# Designing a nanobody against a Butyrivibrio sporulation protein

The target was a sporulation protein from Butyrivibrio, possibly a single domain of it: MKEFSPIITIHGNKELYIENFKKIYELRNELVKIMTDESIVNIKGNNLYVEYMNDSDIKIIGNLSEVKLSEV

The starting nanobody, numbered sequentially along its chain, was: QVQLQESGGGLVQAGGSLRLSCAASGNISSYVWQGWYRQAPGKERELVASIDYGGSTYYADSVKGRFTISRDNAKNTVYLQMNSLKPEDTAVYYCAAVFLKRFSSRSPRYRLDEYWGQGTQVTVSS

Co-folded model of the target and the binder:
């Protein structure tokens, strides 16, 4: 049975919060890729840092330049 | 400070295997992500494989089924097992590790401390 659907929240171009992610594919100061059950969230920017993280949720803060959802 | 030391590169015939190691030393508190990149002459550096703190792995399409990333937490070492090597796998391979480091004890924010190895050459002859 499928768990909860991922929720992606973006405030302006400064904050991005993902609920119910599954894997961290890449986590760099300028590039973050997060796998969810529905999509891979591709985040580009600069000065990216983490405000909150646990096993299923992550909040990225910084200057976001691109957020792209691609197929799993 | 954290230092990363790669080893295991070399020259191998096509179809052969190599195992790369990336040993970490220094003040190692918690990895959040580790990966192997490669860069061939005249090309951009590309992510080949990664492993996150929970042990979940990622592989580039060009290496799926042939390469395996693994981690030995007791030795603070990440491995890349490379099987069925092809001439197009020829590159300098770099390991990278990313740690979360709090800005201060009162800050809710973490910076991403990125560390890179010096690289190890893998050459696959036909």
């Amino acid at each position: 049975m499928k768990e909860f659907s991922p929720i992606i929240t973006i405030h302006g171009n400064k904050e991005l919060y993902i609920e119910n992610f599954k894997k961290i594919y890449e986590l760099r100061n300028e590039l973050v890729k997060i796998m969810t059950d529905e999509s891979i969230v591709n985040i580009k920017g600069n000065n990216l840092y983490v405000e909150y993280m646990n096993d299923s949720d992550i909040k990225i803060i910084g200057n976001l330049s691109e957020v792209k959802l691609s197929e799993v | 400070q954290v230092q990363l030391q790669e080893s295991g590169g070399g020259l191998v015939q096509a179809g052969g295997s190599l195992r790369l190691s990336c040993a970490a030393s220094g003040n190692i508190s918690s990895y959040v992500w580790q990966g192997w990149y490669r860069q061939a002459p005249g090309k951009e550096r590309e992510l080949v494989a990664s492993i996150d703190y929970g042990g979940s792995t990622y592989y580039a399409d060009s290496v799926k089924g042939r390469f395996t990333i693994s981690r030995d937490n007791a030795k603070n070492t990440v491995y890349l097992q490379m099987n069925s090597l092809k001439p197009e796998d020829t590159a300098v391979y770099y390991c990278a590790a990313v740690f979360l480091k709090r800005f201060s004890s009162r800050s809710p924010r973490y910076r991403l401390d990125e560390y890179w190895g010096q690289g190890t050459q893998v050459t696959v002859s036909s």

All structures and binding outcomes here are computed predictions, with no affinity measurements behind them.

## The CDR loops along the target's strands

The first mutant, D52W/P108L, gave a large predicted loss against the starting design. The binder's Asp52, in CDR2, had hydrogen-bonded to the backbone of target Ile24, while Pro108 in CDR3 only grazed target Val50 and Glu51. The mutant could not be placed reliably on the target. Tryptophan may have been too bulky so near a backbone, but removing proline could also have altered CDR3. The starting design remained the incumbent, the best so far.

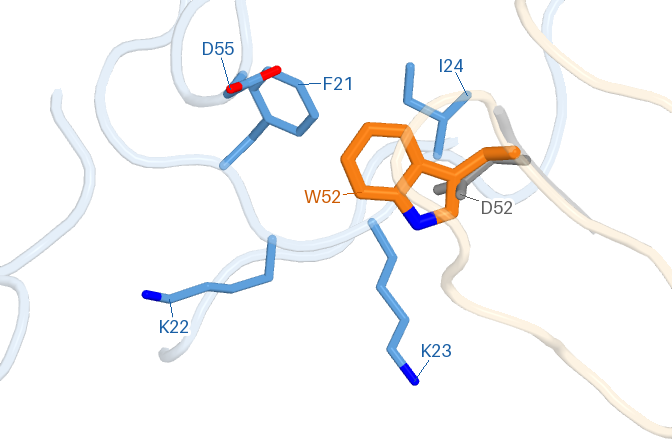
D52W is shown near target Lys23 and Ile24, with the old side chain gray, the new one orange and target residues blue. Only one of the repeated predictions is pictured each time, with dashes for its possible hydrogen bonds; the text counts only contacts that most of the models share.

R109I was predicted to be neutral and was not kept. In CDR3, Arg109 had formed a salt bridge with target Glu51 and rested against Ile61. Isoleucine gave up the salt bridge but lay against both Tyr49 and Ile61, with small contact shifts elsewhere. Nonpolar packing apparently could stand in for the charge pair.

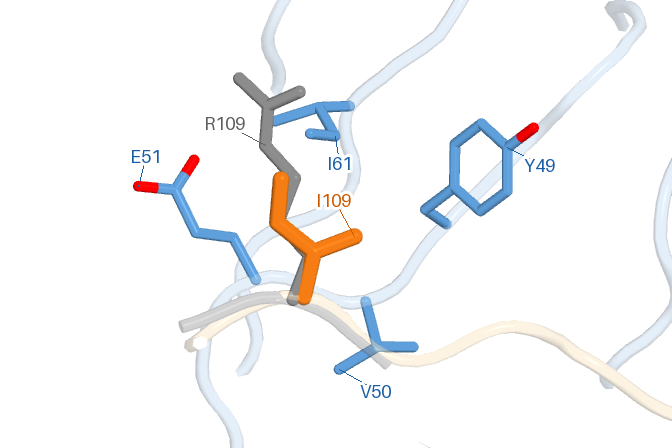
R109I is shown with target Tyr49, Glu51 and Ile61.

E114Y came out behind in the prediction. Glu114 of CDR3 had packed against target Arg28 and Asn29, paired its charge with the arginine, and hydrogen-bonded to the asparagine, backbone included. With tyrosine, no dependable binding mode emerged. A large neutral ring was probably a poor substitute for a carboxylate serving both residues.

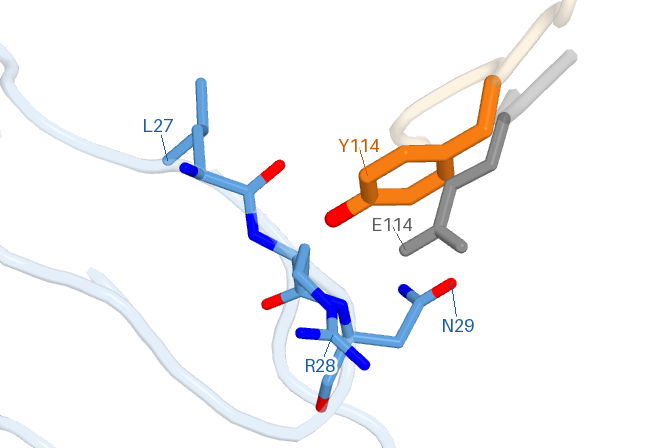
E114Y is shown with target Leu27, Arg28 and Asn29.

V32T/Y110E left the prediction essentially level and was set aside. Val32 in CDR1 had touched target Leu27 and Met53, whereas the more polar threonine made no lasting contact. In CDR3, Tyr110 had shared a backbone-to-backbone hydrogen bond with target Val50, and glutamate merely brushed Tyr49. The binder's Val98 came to rest on Leu27, perhaps offsetting these losses.

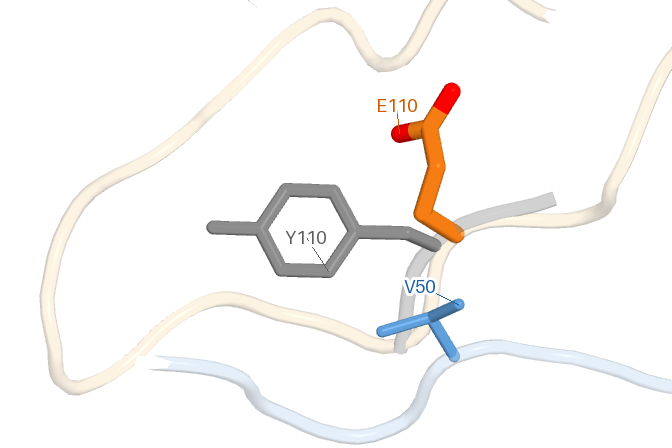
Y110E is shown beside target Val50.

For S50L, the predicted effect was strongly negative. The binder's Ser50, in CDR2, had hydrogen-bonded to the backbone of target Tyr25, and the mutant's position on the target became uncertain. Leucine has no hydroxyl and needs much more room, so it may have both removed the bond and pushed the surfaces apart.

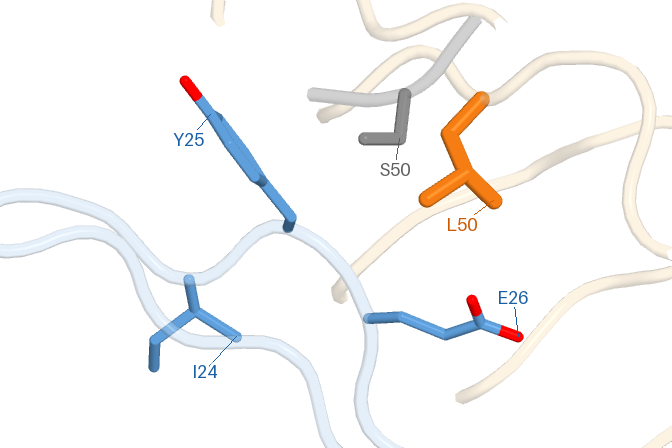
S50L is shown with target Ile24, Tyr25 and Glu26.

D52Y/E114W was far inferior by the score. It replaced the binder's hydrogen-bonding partner for target Ile24 and its partner for Arg28 and Asn29, and no trustworthy complex was obtained. The changes could not be separated, although the result agreed with the earlier aromatic substitutions at both positions.

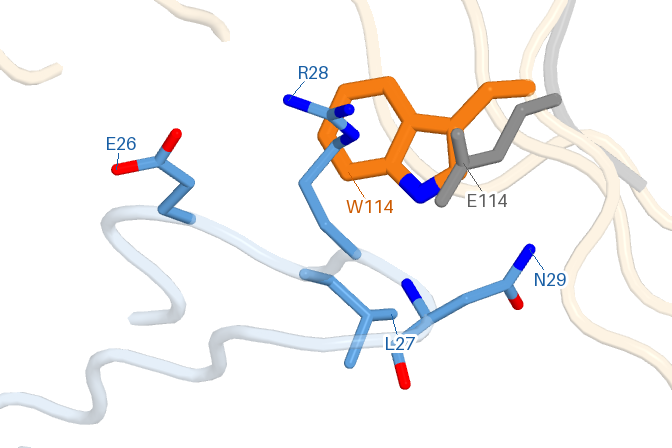
E114W, with the mutant laid onto the earlier design's pose, is shown near target Arg28 and Asn29.

## Nonpolar surfaces around target Met53 and Val50

Y53F/Y110M produced a predicted gain. The binder's Tyr53, in CDR2, had packed on target Ile24 and hydrogen-bonded to the backbone of Asn54. Phenylalanine gave up that bond but lay against both Ile24 and Met53. Met110 preserved the backbone bond to target Val50 and added packing against it.

Elsewhere, the binder's Arg111 met target Tyr49 and its Leu112 gained a backbone bond to Asn29, although framework Arg45 approached the like charge of target Arg28. Better nonpolar contact plausibly outweighed the costs, but neither change could be credited alone. This mutant became the incumbent.

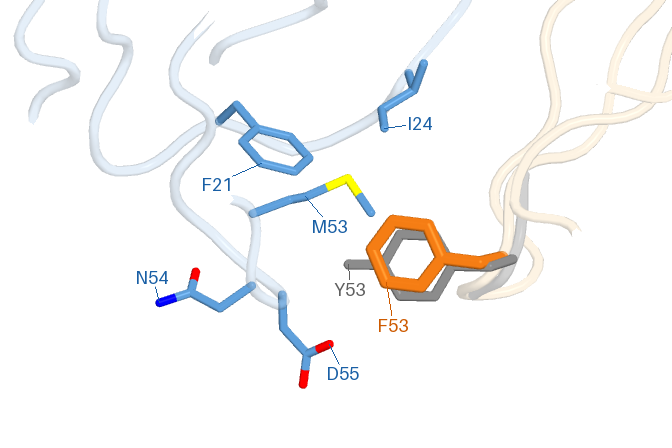
Y53F is shown with target Phe21, Ile24, Met53 and Asn54.

L112I was predicted to be beneficial. Leu112 in CDR3 had covered target Leu27, Arg28 and Asn29. Isoleucine lost the backbone bond to Asn29 but kept that packing and also reached Leu48, Tyr49 and Val50. Since the two side chains are isomers, the advantage probably came from shape: branching nearer the backbone seemed to fit between these two stretches of the target. Ile112 was carried forward.

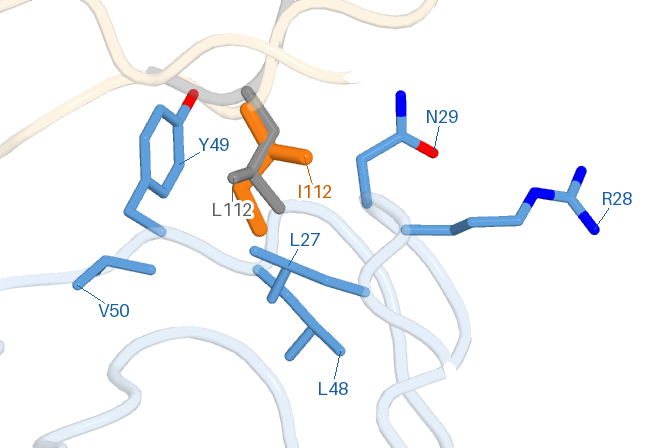
L112I is shown among target Leu27, Arg28, Asn29, Leu48, Tyr49 and Val50.

Y31F made no appreciable difference to the prediction and was not retained. Neither ring at this CDR1 position contacted the target consistently, so removing the hydroxyl presumably mattered little.

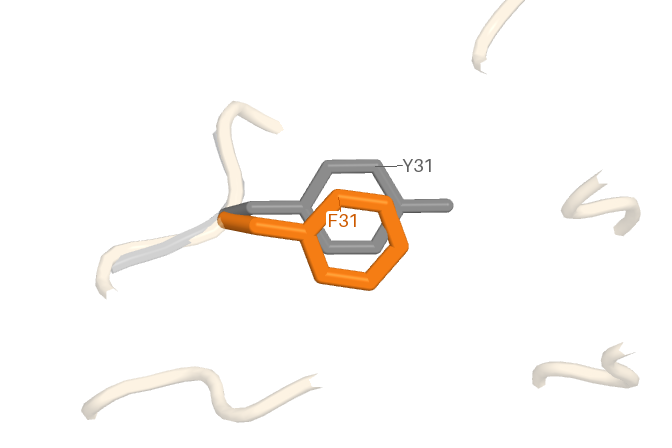
Y31F is shown with no target residue near enough to be drawn.

F53Y/E114M fell far behind the incumbent in the prediction. Phe53 had been lying against target Ile24, Met53 and Asp55, while the restored tyrosine only skimmed that region. Met114 still touched target Arg28 but could reproduce neither the salt bridge nor the hydrogen bonds to Asn29. The binder's Trp33 also left target Leu27, and Ile112 left Asn29. A hydroxyl had entered a largely nonpolar site and a charge had left a polar one, and either could have been costly.

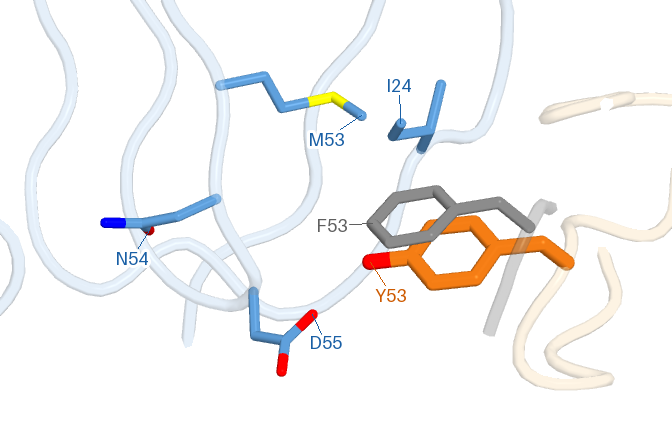
F53Y is shown with target Ile24, Met53, Asn54 and Asp55.

## The strand running from target Lys23 to Leu27, and its neighbours

S50A brought a predicted loss. Alanine could not make serine's hydrogen bond to the backbone of target Tyr25 and scarcely reached that residue. The binder's Thr57 gained a backbone bond to target Lys23, but Trp33 and Ile112 lost packing on target Leu27 and Asn29, respectively. Because alanine is too small to crowd the site, the hydroxyl itself appeared useful. Added bulk may explain why leucine had fared worse still.

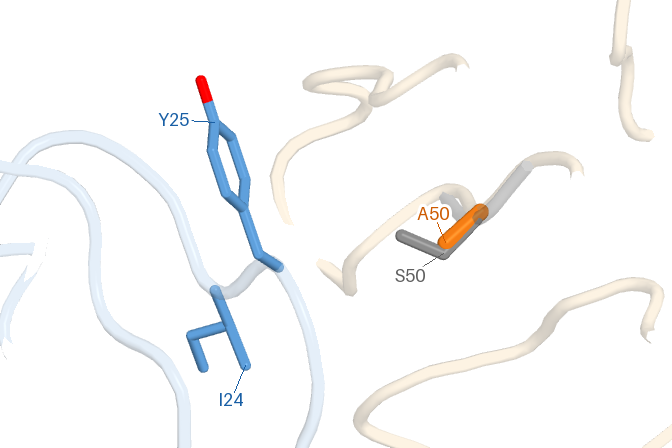
S50A is shown with target Ile24 and Tyr25.

R109H was inferior by the score. In this incumbent, Arg109 lay against target Tyr49 and Ile61, without its original salt bridge. Histidine held on to Ile61 alone. Isoleucine had touched both and been tolerated in the starting design, which suggested that covering this nonpolar pair mattered more than positive charge.

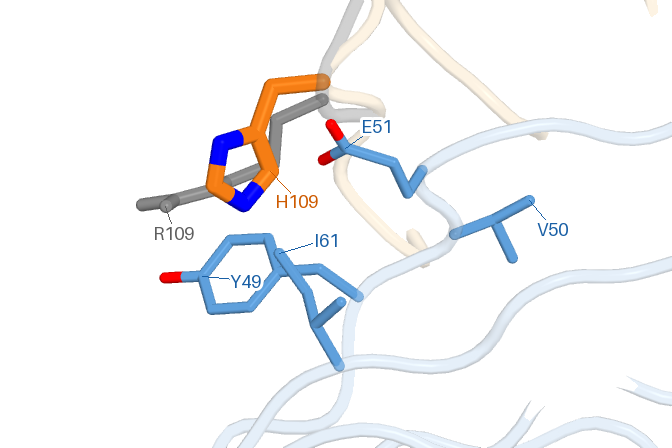
R109H is shown with target Tyr49, Glu51 and Ile61.

V98G was predicted to be strongly deleterious. Val98 in CDR3 had packed on target Leu27, which glycine hardly touched. The binder's Leu100 moved onto Leu27, and Trp33 shifted toward Leu27 and Arg28, abandoning target Ile24 and its hydrogen bond to the Tyr25 backbone. Val32 also lost target Met53. The small valine thus seemed to support its neighbours, and glycine may have left both a cavity and a looser loop.

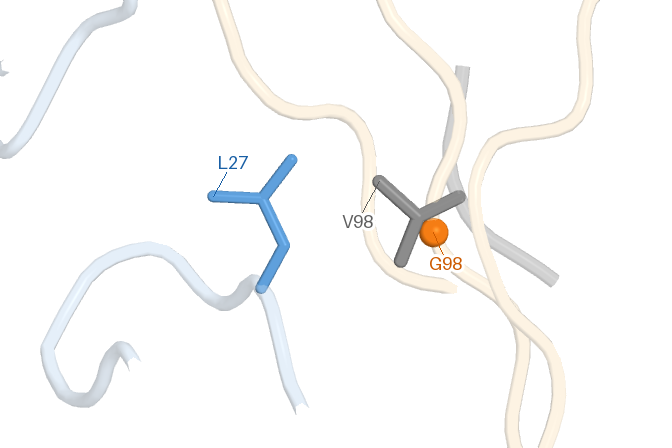
V98G is shown beside target Leu27.

Y58R also carried a large predicted loss. Tyr58 of CDR2 had lain against target Tyr25. Arginine still did so, but the binder lost Ser50's bond to the Tyr25 backbone, Trp33's packing on Leu27 and framework Tyr37's packing on Glu26. A flexible, charged chain may have supported this arrangement less well than a rigid ring, even though the local contact survived.

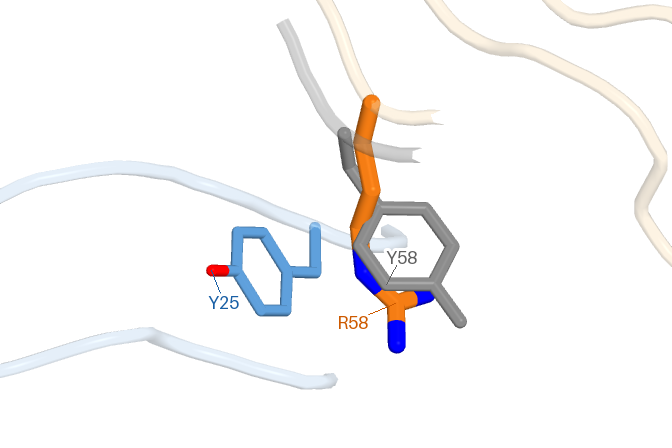
Y58R is shown beside target Tyr25.

## The loop at target Asp55 and the flanking contacts

V32A/G54K came out ahead in the prediction. Gly54 in CDR2 had made no stable contact. Lysine hydrogen-bonded to the backbones of target Lys22 and Asp55 and packed along Asp55, its long chain bringing a hydrogen-bond donor to previously unused partners. Ala32 lost valine's contact with target Met53 and only just reached Leu27.

The binder's Tyr37 also gained a hydrogen bond to target Arg28, and Thr57 a backbone bond to Lys23. The contacts pointed to lysine as the likelier contributor, though it was not tested alone. Both changes entered the incumbent.

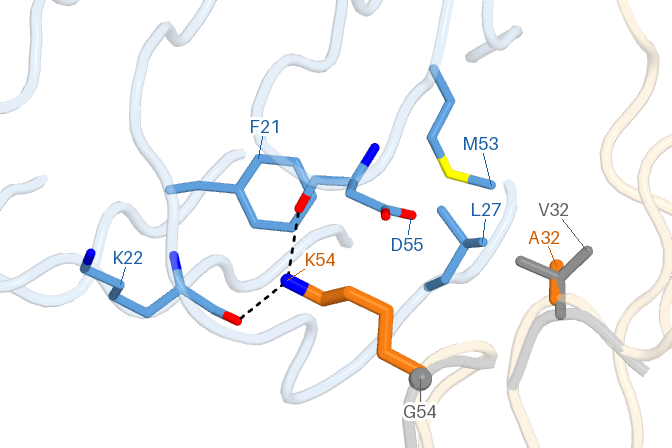
G54K and V32A are shown with target Lys22, Leu27, Met53 and Asp55.

The predicted effect of V98Y/R109F was sharply negative. Tyr98 still touched target Leu27, but Phe109 lay on Glu51 instead of arginine's partners, Tyr49 and Ile61. The binder's Leu100 lost target Val50, and the new bonds from Tyr37 and Thr57 disappeared, although Ala32 reached Met53. Tyrosine may have overfilled valine's space, or phenylalanine may have displaced the loop.

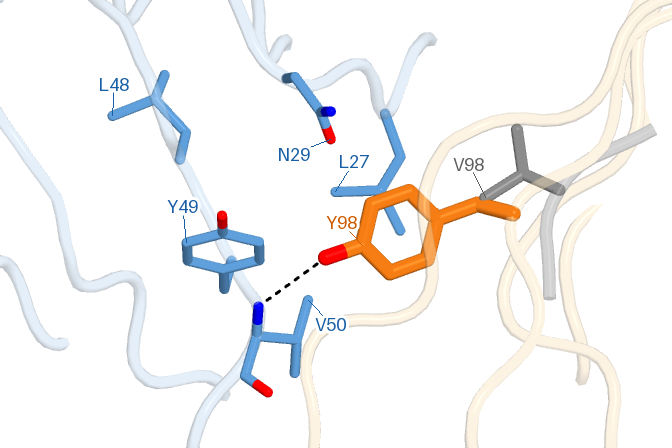
V98Y is shown with target Leu27, Leu48 and Val50.

Y58F/F103L scored on a par with the incumbent and was not adopted. Phe58 maintained the packing on target Tyr25, and Leu103 in CDR3 took over phenylalanine's contact with Tyr49. Set beside Y58R, this suggested that position 58 needed its ring more than its hydroxyl.

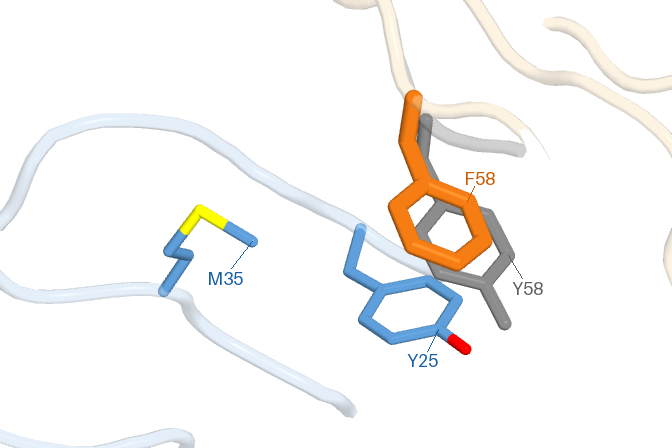
Y58F is shown with target Tyr25 and Met35.

F53Y/K54G, which restored two starting residues, was predicted to be deleterious. Phe53 had nestled among target Phe21, Ile24, Met53, Asn54 and Asp55, and tyrosine exchanged all of this for a hydrogen bond to Asp55. Glycine lost lysine's contacts entirely. The binder's Tyr37 and Thr57 lost their bonds to target Arg28 and Lys23, and Pro108 left Glu51. Phe53 and Lys54 therefore appeared valuable as a pair, with their separate shares unresolved.

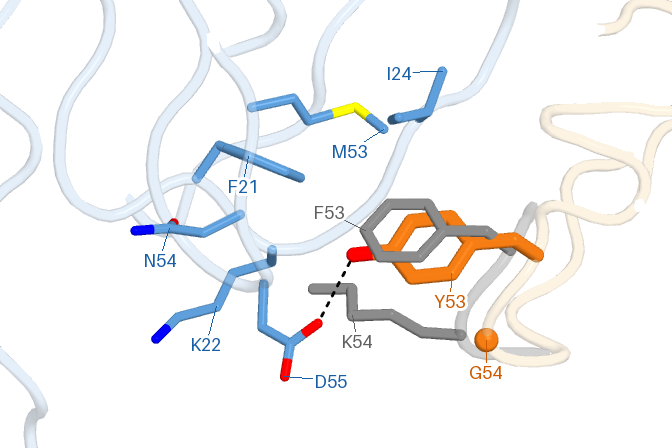
F53Y and K54G are shown with target Phe21, Lys22, Ile24, Met53 and Asp55.

K54A/L100Q was markedly inferior by the score. Alanine was too short for lysine's contacts with target Lys22 and Asp55, and could not donate its hydrogen bonds. Leu100 in CDR3 had covered target Val50 and Met53, while the polar glutamine only grazed Met53. The binder's Pro108 also lost target Glu51, and Glu114 lost a hydrogen bond to Asn29. Both changes removed well-matched chemistry, so either could have driven the decline.

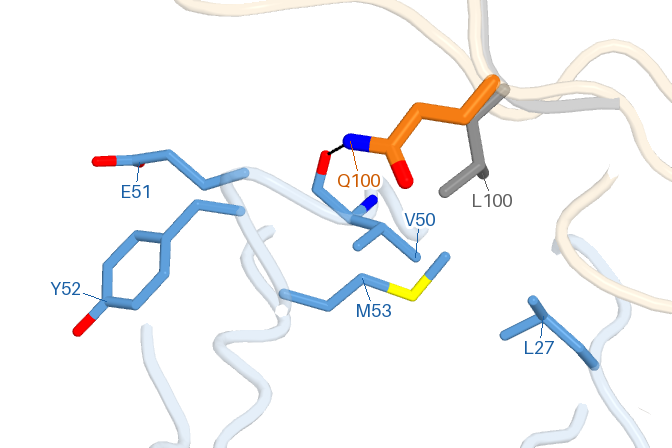
L100Q is shown with target Leu27, Val50 and Met53.

## The interface as a whole

The best design carried V32A/Y53F/G54K/Y110M/L112I. It came out far ahead of the start in the prediction, with a confidently modelled interface.

Its sequence was: QVQLQESGGGLVQAGGSLRLSCAASGNISSYAWQGWYRQAPGKERELVASIDFKGSTYYADSVKGRFTISRDNAKNTVYLQMNSLKPEDTAVYYCAAVFLKRFSSRSPRMRIDEYWGQGTQVTVSS

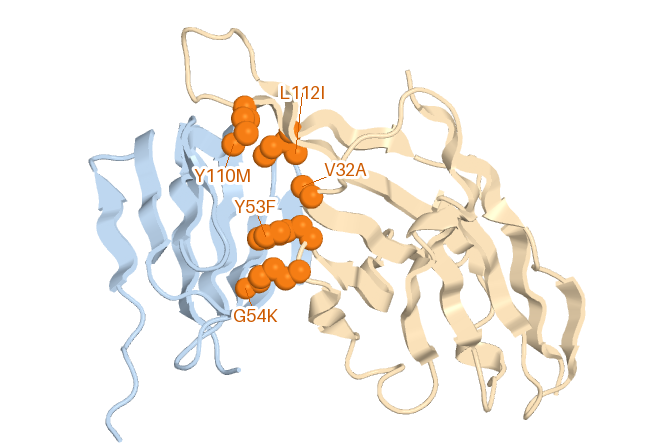
The final complex is shown with the target pale blue, the binder pale orange and side chains that differ from the start as orange spheres.

Along the target strand from Lys23 to Glu26, the predictions favored small polar side chains for backbone hydrogen bonds, namely the binder's Ser50 and Asp52, with an aromatic ring at position 58 against Tyr25. Trp33 spanned this strand and framework Tyr37 bonded to Glu26 and Arg28, although neither was varied. Target Arg28 and Asn29 were best served by a carboxylate at binder position 114.

On the nonpolar surface formed by target Leu27, Val50 and Met53, the predictions favored closely fitting aliphatic residues: Val98, Leu100 and Ile112, accompanied by Met110. Position 109 did best when it covered both target Tyr49 and Ile61. Near target Asp55, the preferred pair was Phe53 for packing and Lys54 for reaching backbone acceptors.

The predictions argued against bulk at binder position 50 or loss of its hydroxyl, glycine at 98, arginine at 58, histidine at 109 and removal of the charge at 114. Aromatics at 52, 98 or 109 and glutamine at 100 also looked unfavorable, but appeared only alongside other changes.